Interviewer: The target is a lysozyme inhibitor LprI-like N-terminal domain-containing protein from Pseudomonas: MKVAMSGLLLLLGSTLVHAESAAFGSCMKAAQTTASMSECSQAELKREDARLNQAYKQAMASLEPAQQGKLRDAQRLWLKYRDANCALYYTLTGGTLDILNGGACTLDMTKARADELAGLPEH

The starting antibody Fv, numbered sequentially along each chain, is: VH: QVQLVQSGAEVKKPGASVKVSCKASGYTFTSYYMHWVRQAPGQGLEWVGWIHPFYDDTFYAQKFRGRVTMTRDTSISTAYMELSRLRSDDTAVYYCARGRWLSFPPFFGYWGRGTLVTVSS VL: QAVLTQPPSVSGAPGQRVTISCTGSSSNIGAGYLVHWYQQLPGTAPKLLIYGNDLRPSGVPDRFSGSKSGTSASLAITGLQAEDEADYYCQSWDPSLRSVVFGGGTQLTVL

Co-folded model of the target and the binder:
């Protein structure tokens, strides 16, 4: 029941150094069911969502009003894109493990966007 | 601990508008989509739409597009649903429900008690 | 009108097993969308019973189980008890309607 998340994570990390949070790693080591693995992913997503939203706030504060409008529009489109893209993974097999497949997609995309927005004020 | 407390029952005439509130507590209000679901007397459940409270971004079922507006006030952790040009077949209990942000299709682990809206002449 | 079709009613005696079907189409359940289930006791809000086809939230007894095959899903209740008398709804997504969709509901009577 726990194989899919391990395989996916290994493939995604093969060329770049990406550390999972210590809390996520510890949670996954203890998890023995799809439900408990999903709770681990949910907890990590809450942390990355908070980081995303903070990065968005900081990016907005660094921009002039005209550029703020562009970022707002882009972020709303990105939310829709992430949800549509990850809906593919939530339907990948049609089985219950898709909770994990879709969760991994959502987590990865949220982390990447948070990194992207965090870099914006440095330009 | 998660609680969704809805405003009281409303009686309206056809053509009027109604605004139902849903005050959230026990969790970070802006981190979860808020959904609205209605149920006509003796009938099944019908999804109305959702709002993302942090980004103030909404999505409405097509049946309600043009008549429904979902808003929120993050300072008081409260979501609102306003339905305009009311008809008698809008008589229903209107529920707010918290979605799980990670999951699709969304599922609703927490529900308000519902707000009865009666539309009669 | 319900996009997902459920029987209007089912019944069983205490201790028995009942099943409640949820029939969708190739555009929703048949396209791989997960199915969730709710219990609604008289005069109350719905309560999440099953999510992700067959996962139980904390506090839901294991005599409730879900399954999905093809364009349909099923809720099974074993060891039927009087307090199980309620309405039951399935739920999924339909991309052609761009909407959350519910079944029409099934009234379970415990004899």
């Amino acid at each position: 029941m726990k194989v899919a998340m391990s395989g996916l994570l290994l493939l995604l990390g093969s060329t770049l150094v990406h550390a999972e949070s210590a809390a996520f790693g510890s949670c996954m080591k203890a998890a023995q069911t799809t439900a408990s693995m999903s709770e681990c992913s949910q907890a990590e997503l809450k942390r990355e969502d908070a980081r995303l939203n903070q990065a968005y706030k900081q990016a907005m504060a660094s921009l002039e009003p005209a550029q703020q409008g562009k970022l707002r529009d882009a972020q709303r489109l990105w939310l829709k894109y992430r949800d549509a893209n990850c809906a593919l993974y939530y339907t990948l097999t049609g089985g219950t493990l898709d909770i994990l497949n879709g969760g991994a997609c959502t987590l990865d995309m949220t982390k990447a966007r948070a990194d992207e927005l965090a870099g914006l004020p440095e330009h | 601990q998660v609680q969704l407390v809805q405003s009281g029952a409303e009686v309206k005439k056809p053509g009027a508008s109604v605004k139902v509130s849903c005050k959230a507590s026990g969790y970070t209000f802006t981190s979860y989509y808020m959904h609205w679901v209605r149920q006509a007397p003796g009938q099944g459940l019908e999804w109305v739409g959702w709002i993302h409270p942090f980004y103030d971004d909404t999505f409405y079922a097509q049946k309600f597009r043009g008549r429904v507006t979902m808003t929120r006030d993050t300072s008081i952790s409260t979501a609102y649903m306003e339905l305009s040009r009311l008809r008698s077949d809008d008589t229903a209990v209107y529920y707010c429900a918290r979605g799980r942000w990670l999951s699709f299709p969304p599922f609703f682990g927490y529900w308000g008690r519902g707000t009865l809206v009666t539309v009669s002449s | 009108q319900a996009v997902l079709t459920q029987p209007p009613s089912v019944s069983g005696a205490p201790g028995q097993r009942v099943t409640i079907s949820c029939t969708g189409s190739s555009s929703n359940i048949g396209a791989g969308y997960l199915v969730h289930w709710y219990q609604q006791l008289p005069g109350t809000a719905p309560k999440l019973l099953i999510y992700g086809n067959d996962l139980r939230p904390s506090g839901v007894p294991d005599r409730f189980s879900g399954s999905k095959s093809g364009t349909s899903a099923s809720l099974a209740i074993t060891g039927l008890q009087a307090e199980d008398e309620a309405d039951y709804y399935c739920q999924s997504w339909d991309p052609s309607l761009r909407s959350v969709v519910f079944g029409g509901g099934t009234q379970l009577t415990v004899l």

Designer: All structures and outcomes here are computed predictions rather than measurements.

Interviewer: What happens in round one, with heavy p.Tyr32Trp, heavy p.Leu102Val and light p.Ala31Leu?

Designer: The combination is predicted to be strongly deleterious. In CDR-H3, heavy Leu102 originally rests against target Leu45 and Thr106 and has a backbone hydrogen bond with Tyr90, while the other two residues only graze the target. Valine may be too short, but the variant cannot be placed reliably, and no single swap can be blamed.

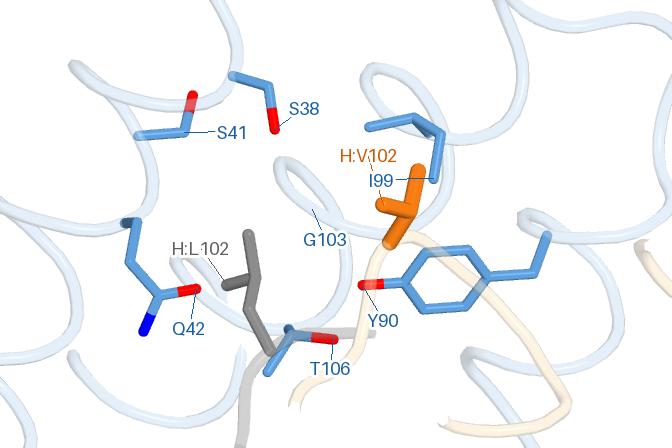
Heavy p.Leu102Val is overlaid on the earlier pose near target Tyr90 and Thr106, with the old side chain gray, the new one orange and target residues blue. Throughout, dashed lines are the polar contacts of just the one model drawn; the text counts only contacts that most of the models share.

Interviewer: What about heavy p.Ser31Asp, heavy p.Asp56Glu and light p.Trp93Tyr?

Designer: This is a better predicted binder and becomes the running best. The swapped residues hardly explain why: heavy Asp31 brings a like charge near target Asp49, heavy 56 still just brushes target Arg76, and light 93 has no lasting contact either way. Elsewhere, light Tyr51 gains packing against target Ile99, while heavy Arg100 loses a hydrogen bond to the target Ser38 backbone.

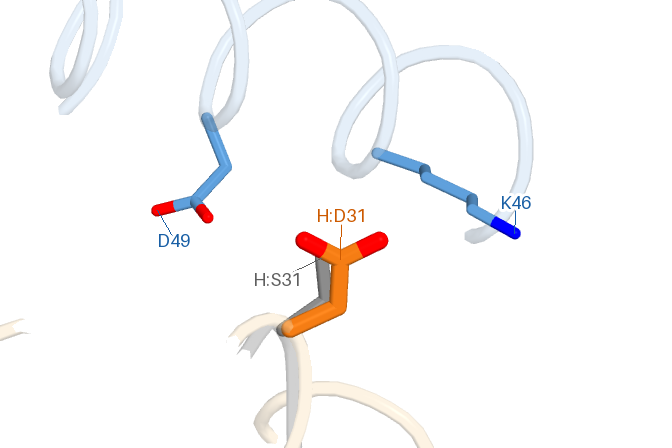
Heavy p.Ser31Asp is shown beside target Lys46 and Asp49.

Interviewer: How does heavy p.Gly99Asp fare in CDR-H3?

Designer: It is expected to enhance affinity, and it stays. Neither residue steadily touches the target, but heavy Trp101 takes over from heavy Arg100 in packing against target Gln42. Replacing a flexible glycine may favor a different loop shape.

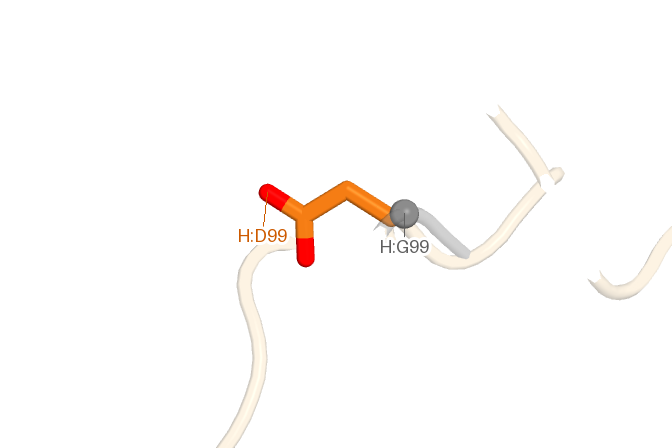
Heavy p.Gly99Asp appears with no target residue close enough to draw.

Interviewer: And light p.Gly52Leu in CDR-L2?

Designer: That gives a much poorer predicted binder, so glycine remains. A backbone hydrogen bond with target Thr96 gives way to leucine packing against target Ile99. Light Tyr51 loses its own contact with that isoleucine, and two heavy-chain aromatics lose some packing too. Perhaps this turn cannot take a bulky side chain without disturbing the wider fit.

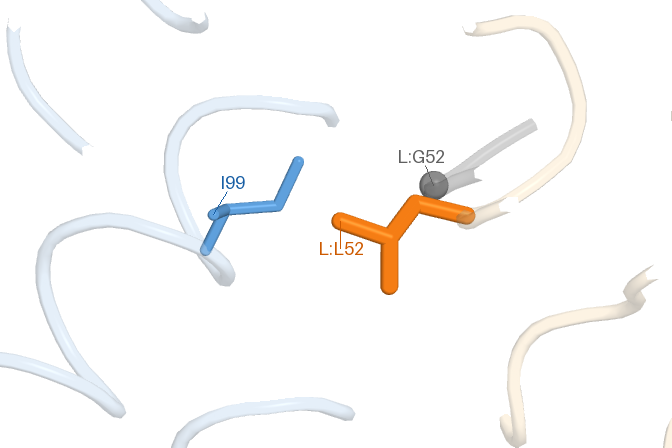
Light p.Gly52Leu is shown with target Ile99.

Interviewer: Round five combines heavy p.Phe54Val, light p.Tyr51Leu and light p.Asp54Tyr. What follows?

Designer: They are expected to reduce affinity sharply and are dropped. In the running best, heavy Phe54 lies against target Asn53 and Tyr56, light Tyr51 meets target Ile99, and light Asp54 hydrogen-bonds to target Thr96. Losing two contacting rings could be costly, but the variant has no trustworthy pose to confirm that.

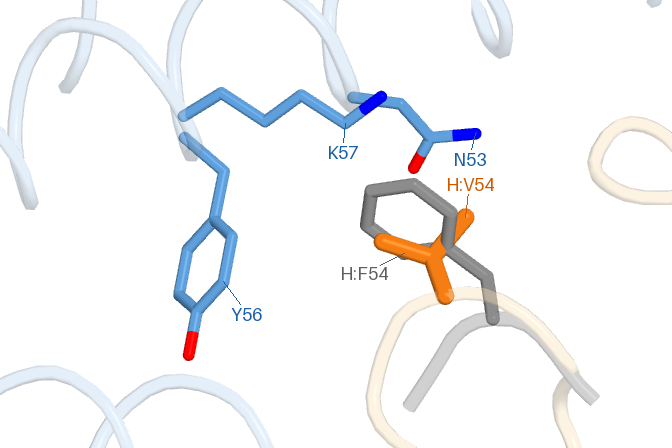
Heavy p.Phe54Val is drawn with target Asn53, Tyr56 and Lys57.

Interviewer: What do heavy p.Tyr55His, p.Asp57Met and p.Phe104Val do together?

Designer: They are predicted to be highly deleterious, and none is kept. Heavy Tyr55 ordinarily hydrogen-bonds to target Asn53 and Gln75 while nestling against Tyr56 and Leu79. Heavy Asp57 forms a salt bridge with target Lys80, and heavy Phe104 covers target Ala87 and Tyr90. Smaller side chains and a lost charge plausibly undermine these contacts, although the new binding geometry is uncertain.

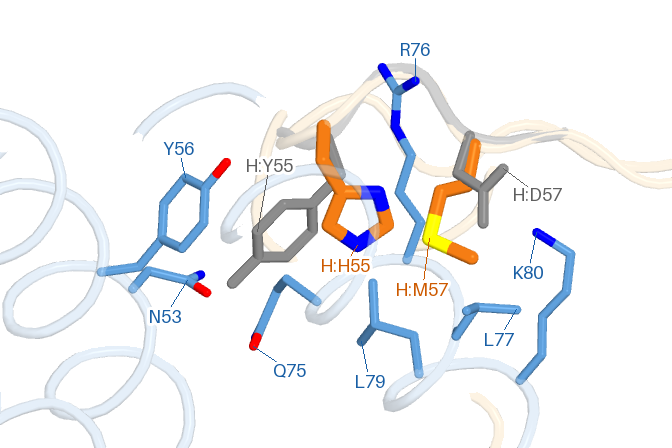
Heavy p.Tyr55His and p.Asp57Met are overlaid on the earlier pose near target Asn53, Gln75 and Lys80.

Interviewer: What if heavy 31 changes again, through p.Asp31Asn?

Designer: The result is a poorer predicted binder, so aspartate stays. Asparagine removes the like charge near target Asp49 and only skims that residue and Asn53. Relieving repulsion would normally help, so these CDR-H1 contacts do not explain the outcome.

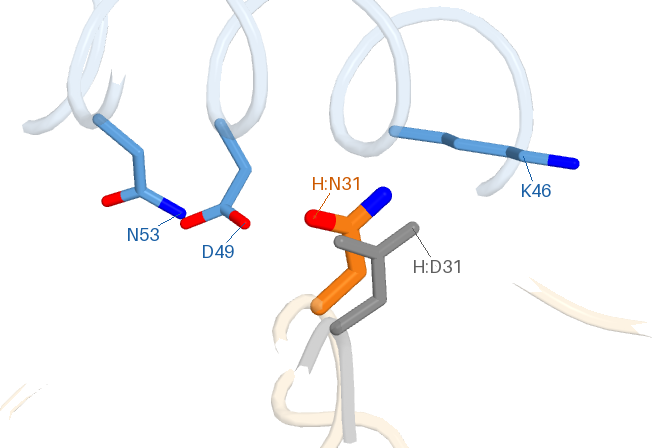
Heavy p.Asp31Asn appears beside target Lys46, Asp49 and Asn53.

Interviewer: How about light p.Leu55Ser?

Designer: It is expected to reduce affinity and is set aside. This CDR-L2 leucine sits against target Thr34, Thr96 and Ile99, whereas serine holds no stable contact. Those threonine methyl groups and the isoleucine probably suit a larger, nonpolar partner.

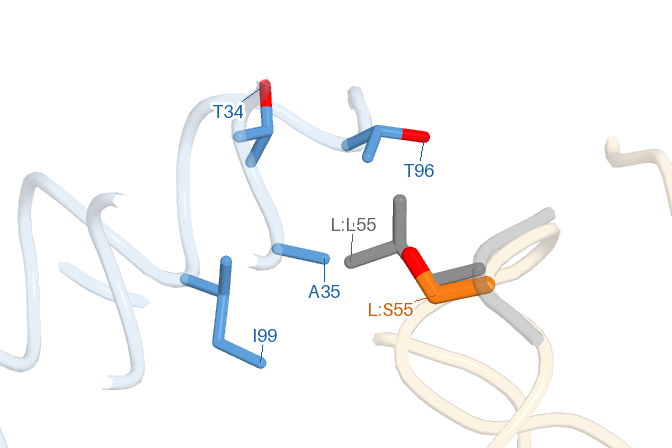
Light p.Leu55Ser is shown with target Thr34, Ala35, Thr96 and Ile99.

Interviewer: Round nine reverses a CDR-L3 charge with light p.Arg98Asp. With what result?

Designer: The swap is predicted to be beneficial and joins the running best. Neither side chain has a persistent target contact. Heavy Ser103 gains packing against target Tyr90 while heavy Tyr55 loses it against target Asn53, so the effect seems indirect and its cause is unclear.

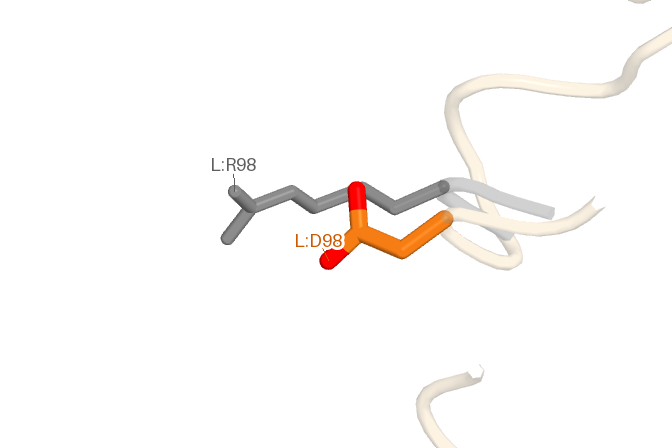
Light p.Arg98Asp is drawn with no target residue nearby.

Interviewer: And heavy p.Trp101Gly?

Designer: It makes a poorer predicted binder, and tryptophan is retained. The broad indole lies against target Glu39 and Gln42, while glycine scarcely reaches Gln42. Neighboring binder residues rearrange their hydrogen bonds, apparently without making up for the missing ring.

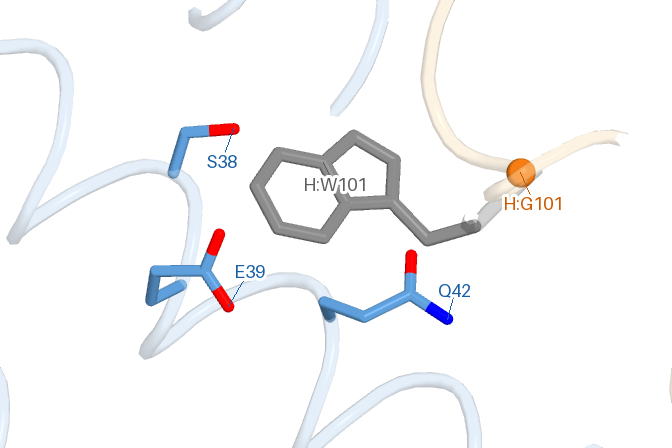
Heavy p.Trp101Gly appears near target Ser38, Glu39 and Gln42.

Interviewer: What comes of heavy p.Arg100Leu, heavy p.Pro106His and light p.Asp54Leu?

Designer: Together they are expected to enhance affinity, and all carry forward. At this stage neither heavy position has a steady contact, before or after. Light 54 gives up its hydrogen bond to target Thr96 but still rests against it. Heavy Trp101 gains packing with target Tyr90, and heavy Leu102 with target Lys46 and Asp49. That may outweigh losses, including heavy Tyr33's hydrogen bonds to target Arg82 and Asp83, though no swap can be credited individually.

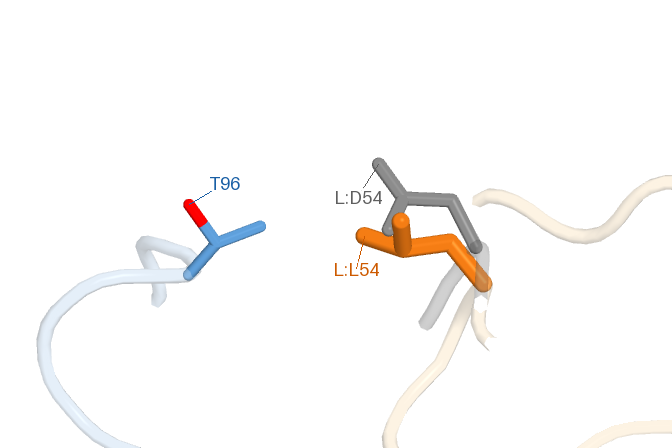
Light p.Asp54Leu is shown beside target Thr96.

Interviewer: How does light p.Gly32Gln do in CDR-L1?

Designer: It is predicted to be neutral, leaving the running best unchanged. Glycine only brushes target Tyr90 and Thr91, whereas glutamine extends across Thr91, Thr93 and Gly94. Meanwhile light Leu55 loses contact with target Ile99, which may cancel the gain.

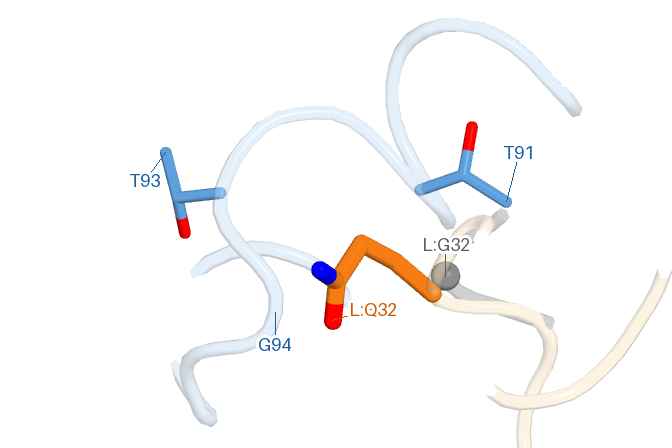
Light p.Gly32Gln is drawn with target Thr91, Thr93 and Gly94.

Interviewer: What about heavy p.Trp101Tyr, heavy p.Phe104Tyr and light p.Leu55Lys?

Designer: This is a far poorer predicted binder and is discarded. It adopts a different pose. Heavy 101 leaves target Tyr90 and hydrogen-bonds to Gln42, while heavy 104 moves from target Asp83, Ala87 and Tyr90 to Arg82 and Thr106. Light 55 leaves target Thr34, Ala35 and Ile99 for glancing contacts elsewhere. Lysine's charge probably suits that patch badly, but the aromatic swaps could contribute too.

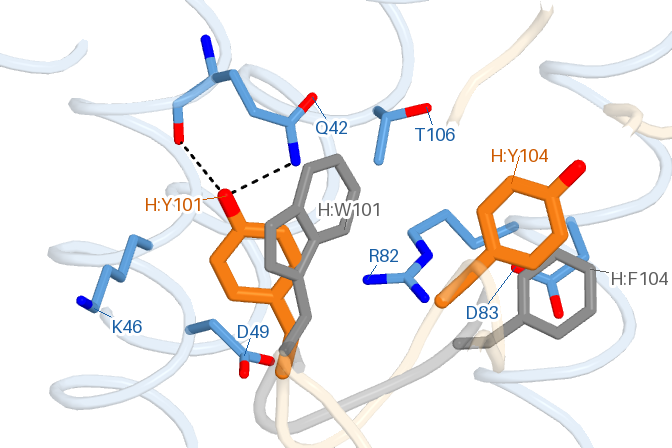
Heavy p.Trp101Tyr and p.Phe104Tyr appear near target Gln42, Lys46, Arg82 and Thr106, with the old binder overlaid on the new pose.

Interviewer: And heavy p.Glu56Tyr in CDR-H2?

Designer: It is predicted to be deleterious, so glutamate remains. The backbone hydrogen bond with target Arg76 disappears, and tyrosine finds no lasting replacement. Heavy Leu102 and light Leu55 also lose contacts, suggesting a disturbance beyond this loop.

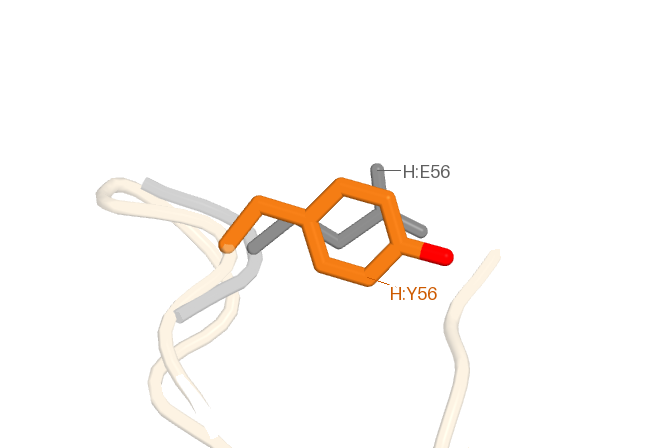
Heavy p.Glu56Tyr is shown with the old binder overlaid on the new pose and no target residue nearby.

Interviewer: What does heavy p.Trp101Asn do?

Designer: It is expected to reduce affinity and is not adopted. Tryptophan's packing against target Gln42 and Tyr90 becomes faint contact with Gln42 and Asp49. The pose shifts, and heavy Leu102 loses its backbone hydrogen bond with target Gln42. Like glycine, asparagine probably offers too little surface.

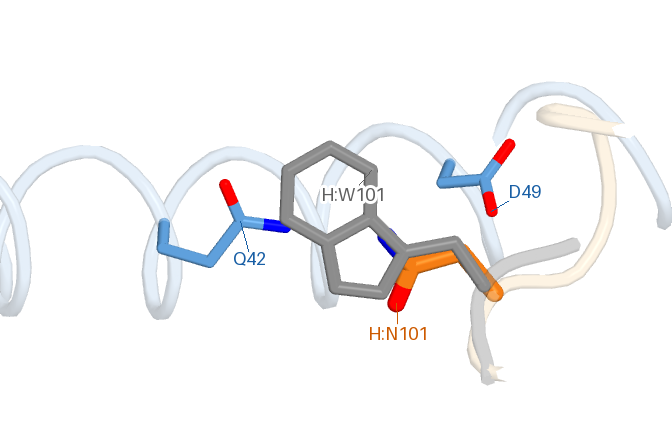
Heavy p.Trp101Asn appears near target Gln42 and Asp49, with the old binder overlaid on the new pose.

Interviewer: Which design is best overall?

Designer: The one from round eleven, a far better predicted binder than the start, with a confidently modelled interface. It carries heavy p.Ser31Asp, p.Asp56Glu, p.Gly99Asp, p.Arg100Leu and p.Pro106His, plus light p.Asp54Leu, p.Trp93Tyr and p.Arg98Asp.

Its sequence is: VH: QVQLVQSGAEVKKPGASVKVSCKASGYTFTDYYMHWVRQAPGQGLEWVGWIHPFYEDTFYAQKFRGRVTMTRDTSISTAYMELSRLRSDDTAVYYCARDLWLSFPHFFGYWGRGTLVTVSS VL: QAVLTQPPSVSGAPGQRVTISCTGSSSNIGAGYLVHWYQQLPGTAPKLLIYGNLLRPSGVPDRFSGSKSGTSASLAITGLQAEDEADYYCQSYDPSLDSVVFGGGTQLTVL

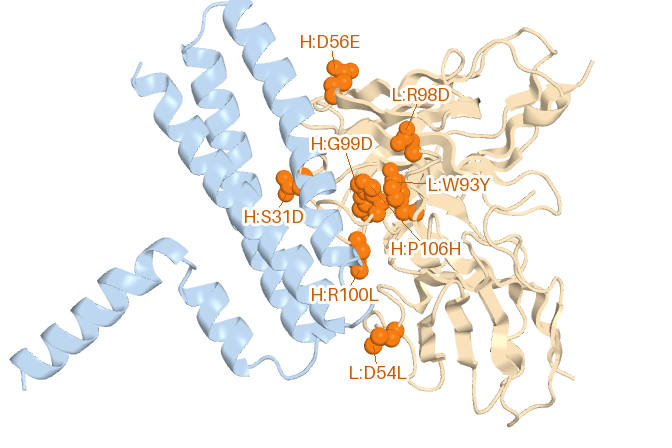
The whole final complex shows the target in pale blue and the binder in pale orange, with side chains that differ from the start as orange spheres.

Interviewer: What does this target want from a binder?

Designer: The predictions favor aromatic and nonpolar side chains against its helices. Single swaps support a large ring at heavy 101, against target Gln42 and Tyr90, and leucine at light 55, against target Thr34, Ala35 and Ile99. Heavy Phe54, Tyr55, Leu102 and Phe104 supply further packing, with the tyrosine also hydrogen-bonding, and heavy Asp57 pairs with target Lys80, although these are changed only in combinations.

Acidic residues are favored at heavy 31, 56 and 99 and light 98, despite little direct side-chain contact. The predictions argue against adding bulk at light Gly52, shrinking heavy Trp101, making light Leu55 polar, or replacing several contacting aromatics at once.